The target is a monooxygenase.

Target sequence: MPQDGPNVDVEIDPAHFRDVLGNYPTGVCVITASHASNGAVGIVVGSFGSVSLDPPLVAFYIGKGSGSWPQVRECGQFCVNVLGEDQLDLCGRIASRREDKFHDVAHRLTENGMPVLDDVVAYIECAIDAEIDAGDHFIVLGRVINLTTERDVGPLLFFRGGYGRFKELDE

Starting nanobody, numbered sequentially along the chain: EVQLVESGGGLVQTGGSLRLSCTASGSIFSLMWLGWYRQVPGTQYELVAGISVRGGTNYEDSVKGRFTISRDNAKNTLYLQMNSLKPEDTGMYYCAGQYDLDVEYSWGQGTQVTVSS

This is the structural model for those sequences.
Amino acid sequence: MPQDGPNVDVEIDPAHFRDVLGNYPTGVCVITASHASNGAVGIVVGSFGSVSLDPPLVAFYIGKGSGSWPQVRECGQFCVNVLGEDQLDLCGRIASRREDKFHDVAHRLTENGMPVLDDVVAYIECAIDAEIDAGDHFIVLGRVINLTTERDVGPLLFFRGGYGRFKELDE
Amino acid sequence: EVQLVESGGGLVQTGGSLRLSCTASGSIFSLMWLGWYRQVPGTQYELVAGISVRGGTNYEDSVKGRFTISRDNAKNTLYLQMNSLKPEDTGMYYCAGQYDLDVEYSWGQGTQVTVSS
Repeated sequence: MPQDGPNVDVEIDPAHFRDVLGNYPTGVCVITASHASNGAVGIVVGSFGSVSLDPPLVAFYIGKGSGSWPQVRECGQFCVNVLGEDQLDLCGRIASRREDKFHDVAHRLTENGMPVLDDVVAYIECAIDAEIDAGDHFIVLGRVINLTTERDVGPLLFFRGGYGRFKELDE
Repeated sequence: EVQLVESGGGLVQTGGSLRLSCTASGSIFSLMWLGWYRQVPGTQYELVAGISVRGGTNYEDSVKGRFTISRDNAKNTLYLQMNSLKPEDTGMYYCAGQYDLDVEYSWGQGTQVTVSS
């Protein structure tokens, strides 16, 4: 009889999991939407990535415990704001659990009604294409409607539990 | 979830010093980026100082040379030593931490620092 595949019932220590995964660097993005009842909403993510050119798809991951994700889901659309190296203060404000986190956050609405944060490196406007159940998270696919580079500055990065900036390799 | 509790705030005269402490409940403190934010009423939060998991520090320009951030992972405690205090340092100071960008920051309730002229 053929043997079963690898044992997938192993217990992984959550602290060890986070420590090892921190060796993979990410950018820092803010997912924004304009909710009919709650106004502008935002979610900081590091899990943003390109998925497909045809059709044009992007993705990010979001915890099922997020209070903000249901509000974005109700909008059916969102904007991805790529943060610059000089925007750590903004990252912390959006990541706050305070109800007034958007009160003094400079932004504008696009023609599609999506909030774009001031001075970001780039933004990507999306319609929600799919929401895929993935354990304690969702994988969210976005169909890209519009995308634009706004500033020629380096990105805000997160790596091994620290924020940083990009430095090109020297010759 | 990590719970963060600040202490050490108070009223102090210009030129004085305070040491803020932030203690954490939970087991992941040593894996977190940690920072001190401050807010003057009616303004946005400002990152005052940050410290990485590996001990690298960054400071807002107006506090460099006067403030020192440090961490003691064995005691699950973050510190901010504030020297040469000025009236413009007045505000509510918050301890914040993050271990995963896809999870919101953990924030404390804040401790008031008031620097009199």

Every structure and effect described here comes from computational prediction rather than measurement.

The first trial alters the binder by Y105L in CDR3, where the tyrosine lies against target G92 and A95 and hydrogen-bonds to A95 and Y163. Its predicted grip is thereby tightened, and this becomes the best design so far. Leucine keeps only the packing on A95, while binder W33 reaches target F158 and binder Y37 bonds to the target's G92 backbone. Other bonds are lost, so the contacts do not clearly explain the gain.

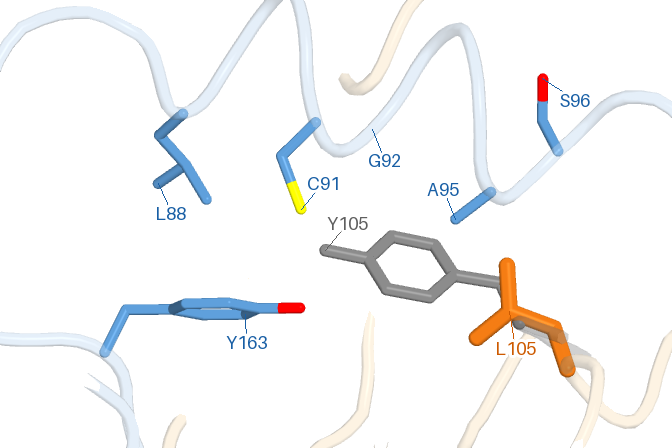
Y105L near target G92, A95 and Y163, with the old side chain gray, the new one orange and target residues blue. Only one of the repeated predictions is pictured each time, with dashes for its possible hydrogen bonds; the text follows the consensus of the predictions, so the two can differ.

The next trial combines L31I, D102S and L105Y. Binder L31, in CDR1, touches target A15 and D19; D102 hydrogen-bonds to target G46, S47 and G63; and L105 rests on target A95. Predicted binding is reduced, and the set is dropped. I31 adds target R18 and Y105 recovers its contacts, but S102 bonds only to target H137. Losing the aspartate's network may be the cost.

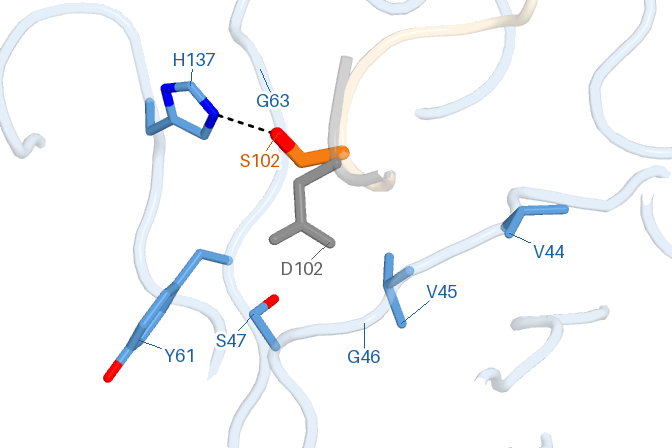
D102S among target G46, S47, G63 and H137.

V53S, Q98V and L105Y follow. In the binder, CDR2's V53 leans on target R160 and G161, CDR3's Q98 hydrogen-bonds to target Y163, and L105 touches target A95. The modelled complex is tighter, and all three are carried forward. S53 adds a hydrogen bond to the target's R160 backbone, V98 packs against target F158 and Y163, and Y105 bonds to Y163 again. Matching a hydroxyl to exposed backbone and a nonpolar group to aromatic rings plausibly helps, though no single substitution can be credited.

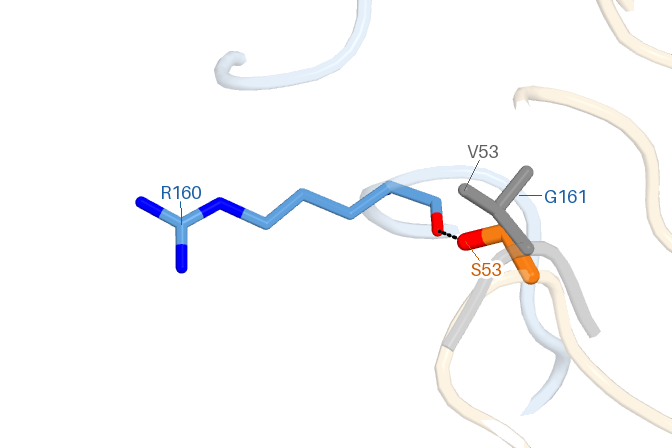
V53S beside target R160 and G161.

S52Y, E104I and Y105R come next. Binder S52 grazes target G161 and G162, E104 forms a salt bridge with target R97, and Y105 meets target A95 and Y163. Predicted engagement falls far below the best design so far, and the set is discarded. No reliable pose emerges, but removing an acid and adding a base near R97 may be unfavorable, as may crowding at position 52.

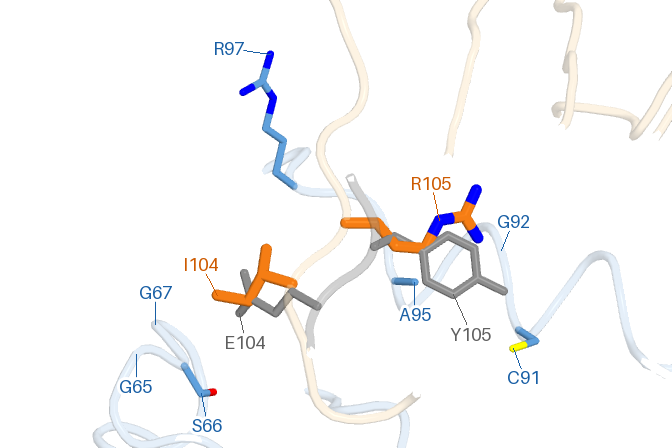
Y105R and E104I, shown with target G92, A95 and R97.

R54D reverses the charge of a CDR2 arginine that rests against the like-charged target R160. The prediction is essentially no effect on binding, so R54 stays. The aspartate finds no stable partner, and relief from repulsion perhaps just offsets the lost packing.

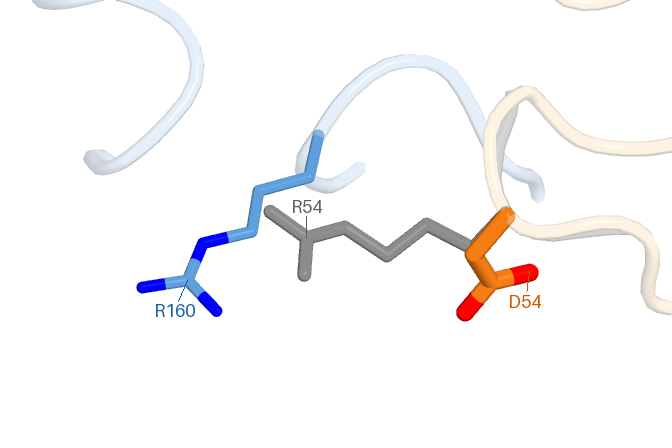
R54D next to target R160.

Another trial joins W33F, D102R and Y105Q. Binder W33, in CDR1, contacts target G161 and Y163; D102 bonds to target G46, S47 and H137; and Y105 meets target A95 and Y163. With these in place, the nanobody is predicted to be a much weaker binder, and none is kept. F33 retains the same partners, but R102 holds only H137 and Q105 only A95. The lost polar contacts may matter, as may the smaller ring at 33.

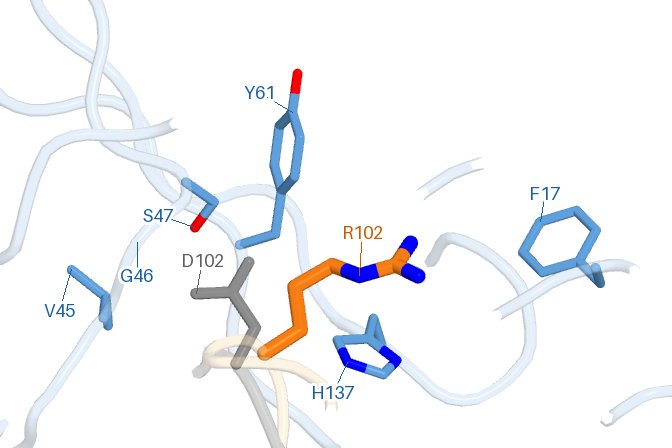
D102R near target G46, S47 and H137.

The binder is next altered by V98T, Y99R and Y105G. V98 packs on target F158 and Y163, Y99 lies along and bonds to target R18, and Y105 covers target A95 and bonds to Y163. The predicted grip loosens, so these are set aside. T98 trades packing on Y163 for a hydrogen bond, R99 brings positive charge close to R18, and G105 offers only a backbone bond to A95. Repulsion and reduced packing are both plausible causes.

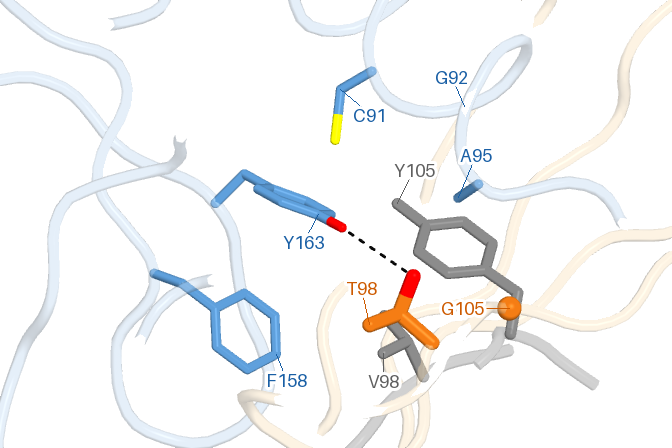
Y105G and V98T with target A95, F158 and Y163.

L101V shortens a CDR3 side chain that touches target V28, G46, F158 and Y163. Computed binding is about unchanged, and leucine remains. Valine gives up Y163 but picks up target V45, suggesting that either nonpolar residue can serve this patch.

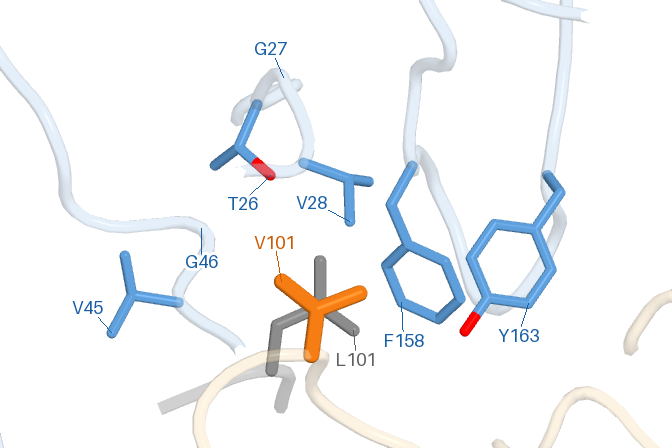
L101V among target V28, V45, F158 and Y163.

S53Q, Y99M and D102Q are tried together. Binder S53 bonds to the backbone of target R160 and G161, Y99 to target R18, and D102 to target G46, S47 and H137. The modelled complex is weaker, and the set is not retained. Q53 still bonds to G161, but M99 merely packs on R18, and Q102 lies against target S47, Y61 and H137 without hydrogen bonds. Packing may be a poor replacement for those polar links.

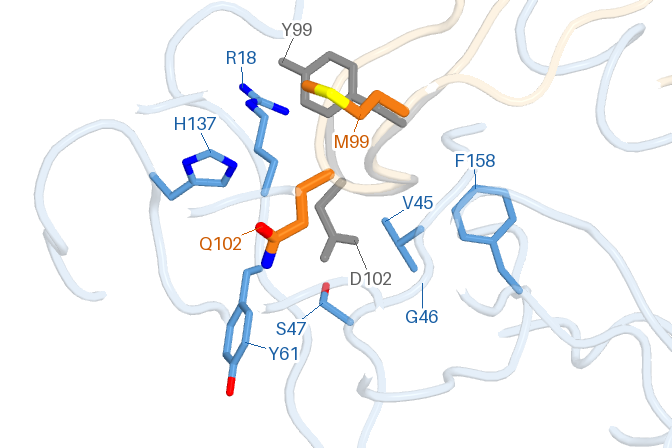
D102Q and Y99M near target R18, S47, Y61 and H137.

The following trial makes I28D, D100H and V103L. Binder I28, in CDR1, touches target A15 and R18; in CDR3, D100 has no lasting partner and V103 only brushes target H137. Predicted engagement improves, making this the best design so far. D28 forms a salt bridge with R18, while H100 bonds to R18 through its backbone and packs on target L21 and G22. L103 settles against target V28, V44, V45, G46 and F158, much of the patch that binder L101 used to cover. Binder L101 and D102 now both sit against H137. Charge pairing and nonpolar burial in the rearranged loop probably contribute, but their shares are unknown.

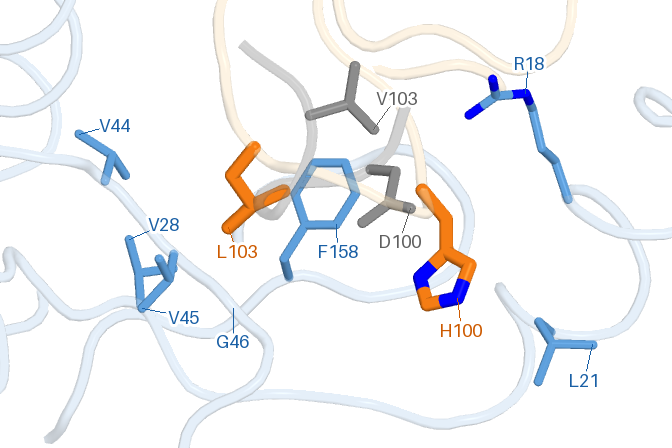
V103L and D100H with target R18, L21, V28, V44 and F158, the old binder laid onto the new pose.

W33I replaces a tryptophan that now packs on target F158, G162 and Y163 and makes a backbone hydrogen bond with target G161. The prediction is a large loss of binding, so W33 stays. Isoleucine reaches the same residues but loses that bond, and binder Y37 and Y45 lose bonds to the target too. The broad indole ring likely seats the binder in a way a branched side chain cannot.

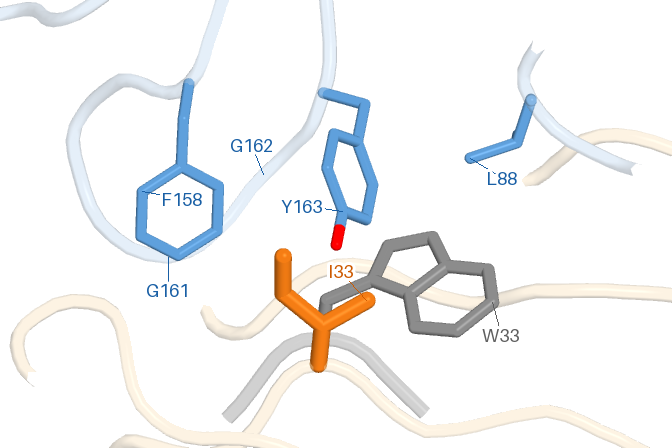
W33I against target F158, G161, G162 and Y163.

W33D, S52T and D102N change that same tryptophan, the serine skimming target G161 and G162, and the aspartate bonded to target H137. The nanobody is expected to become a far weaker binder, and the set is dropped. There is no trustworthy pose to inspect. Given W33I, replacing the indole with a small charged group is the leading suspect.

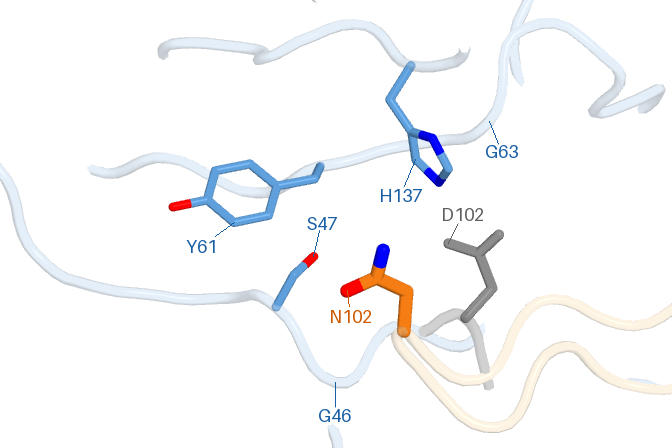
D102N, shown with target G46, S47 and H137.

The binder is then altered by S52D, R54P and L101N. S52 lies at the edge of target G161 and G162, R54 rests on target R160, and L101 on target H137. Its modelled grip is loosened, and none is carried forward. All three new residues make only glancing contact, and binder S53 and H100 lose their bonds to target R160 and R18. The substitutions may disturb the loops that position those neighbors.

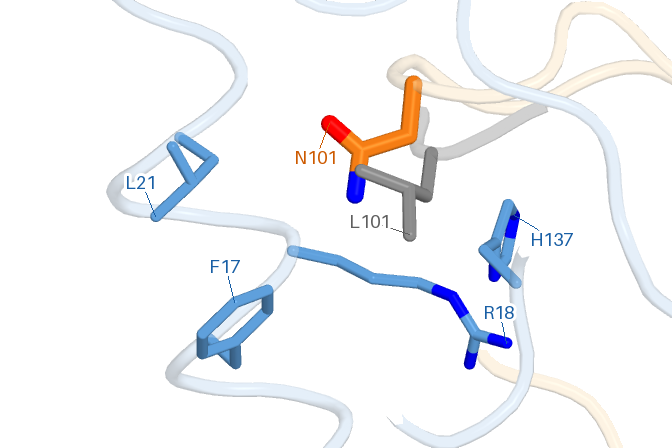
L101N near target F17, R18, L21 and H137.

G56S, Y99V and H100P are next. Binder G56, in CDR2, has no steady partner, Y99 packs on target R18, and H100 contacts target R18, L21 and G22. Predicted binding is roughly unchanged, so the best design so far stands. S56 remains free, V99 still touches R18, and P100 keeps the backbone bond to R18 while meeting target F158. Binder L101 takes over L21, which may compensate for the missing histidine.

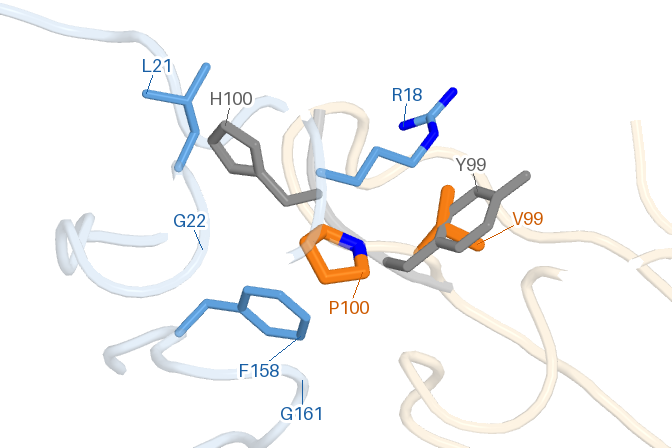
H100P and Y99V with target R18, L21, G22 and F158.

V98A, H100D and L103T affect the binder residues that cover, respectively, target F158 and Y163, target L21 and G22, and the nonpolar patch around target V28 and V44. The computed complex is weaker, and the set is rejected. Each replacement scarcely reaches the target, although binder L101 moves back to V28 and F158. Smaller or more polar side chains probably leave this surface poorly filled.

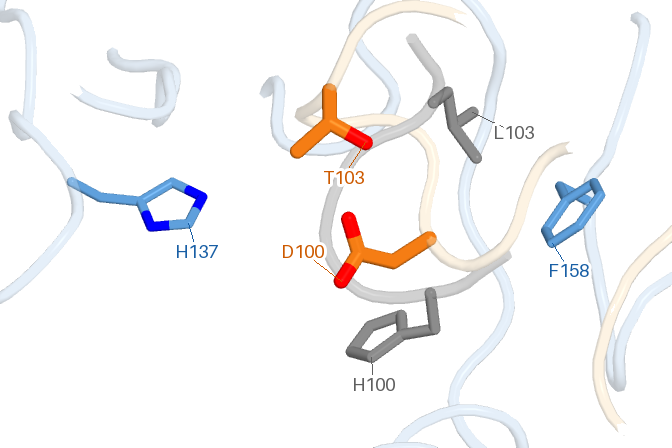
L103T and H100D near target H137 and F158, the old binder laid onto the new pose.

L101I reshapes the side chain resting on target H137. Predicted engagement is comparable to the best design so far, and leucine is kept. Isoleucine only skims target F17, R18, L21 and H137, suggesting that this position bears little load in this pose.

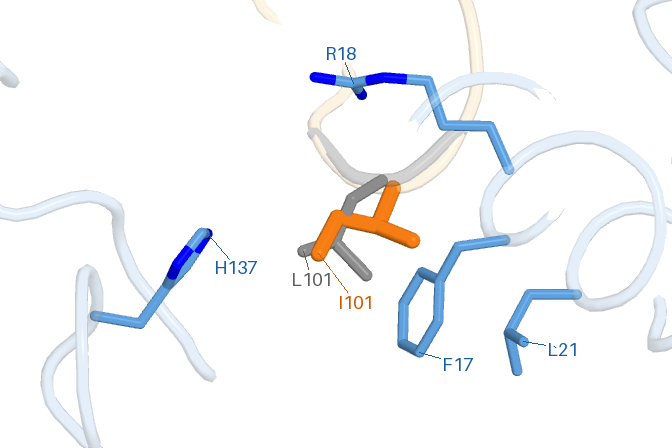
L101I beside target F17, R18, L21 and H137.

The best design overall carries I28D, V53S, Q98V, D100H and V103L, with position 105 back to tyrosine. It has a confidently modelled interface and is predicted to bind far better than the start.

Final sequence: EVQLVESGGGLVQTGGSLRLSCTASGSDFSLMWLGWYRQVPGTQYELVAGISSRGGTNYEDSVKGRFTISRDNAKNTLYLQMNSLKPEDTGMYYCAGVYHLDLEYSWGQGTQVTVSS

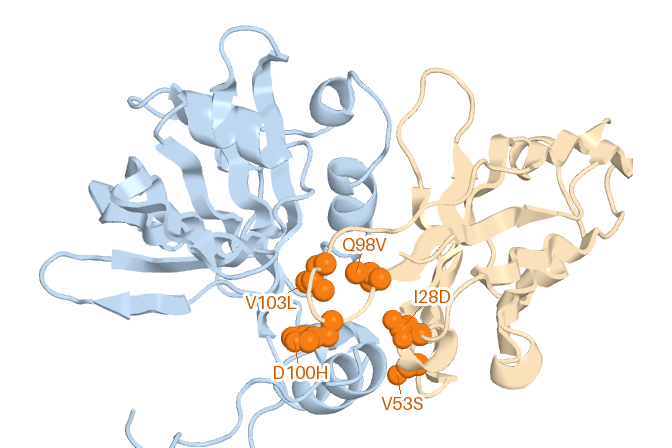
The final complex, with the target pale blue, the binder pale orange and side chains that differ from the start as orange spheres.

The predictions favor a binder that covers the target's nonpolar surface and pairs with the polar groups around it. The clearest requirement is tryptophan at binder position 33, against target F158, G162 and Y163. Support for the other choices comes from combined substitutions: valine at 98 on the same aromatic rings, leucine at 103 in the target's V28, V44 and V45 patch, an acid at 28 facing target R18, serine at 53 for the target's R160 and G161 backbone, and histidine or proline at 100 with its backbone bonded to R18. Binder Y37, Y45, L47 and W107 line the target's stretch from L88 to R98, together with position 105, where tyrosine and leucine both appear in improved designs.

Binder position 101 accepts similar aliphatic residues, and charge reversal at 54 changes little. The predictions argue against replacing W33 and, less directly, against shrinking 98 and 103, placing a positive charge beside target R18, or giving up binder D102, which is changed only in combinations that fare worse.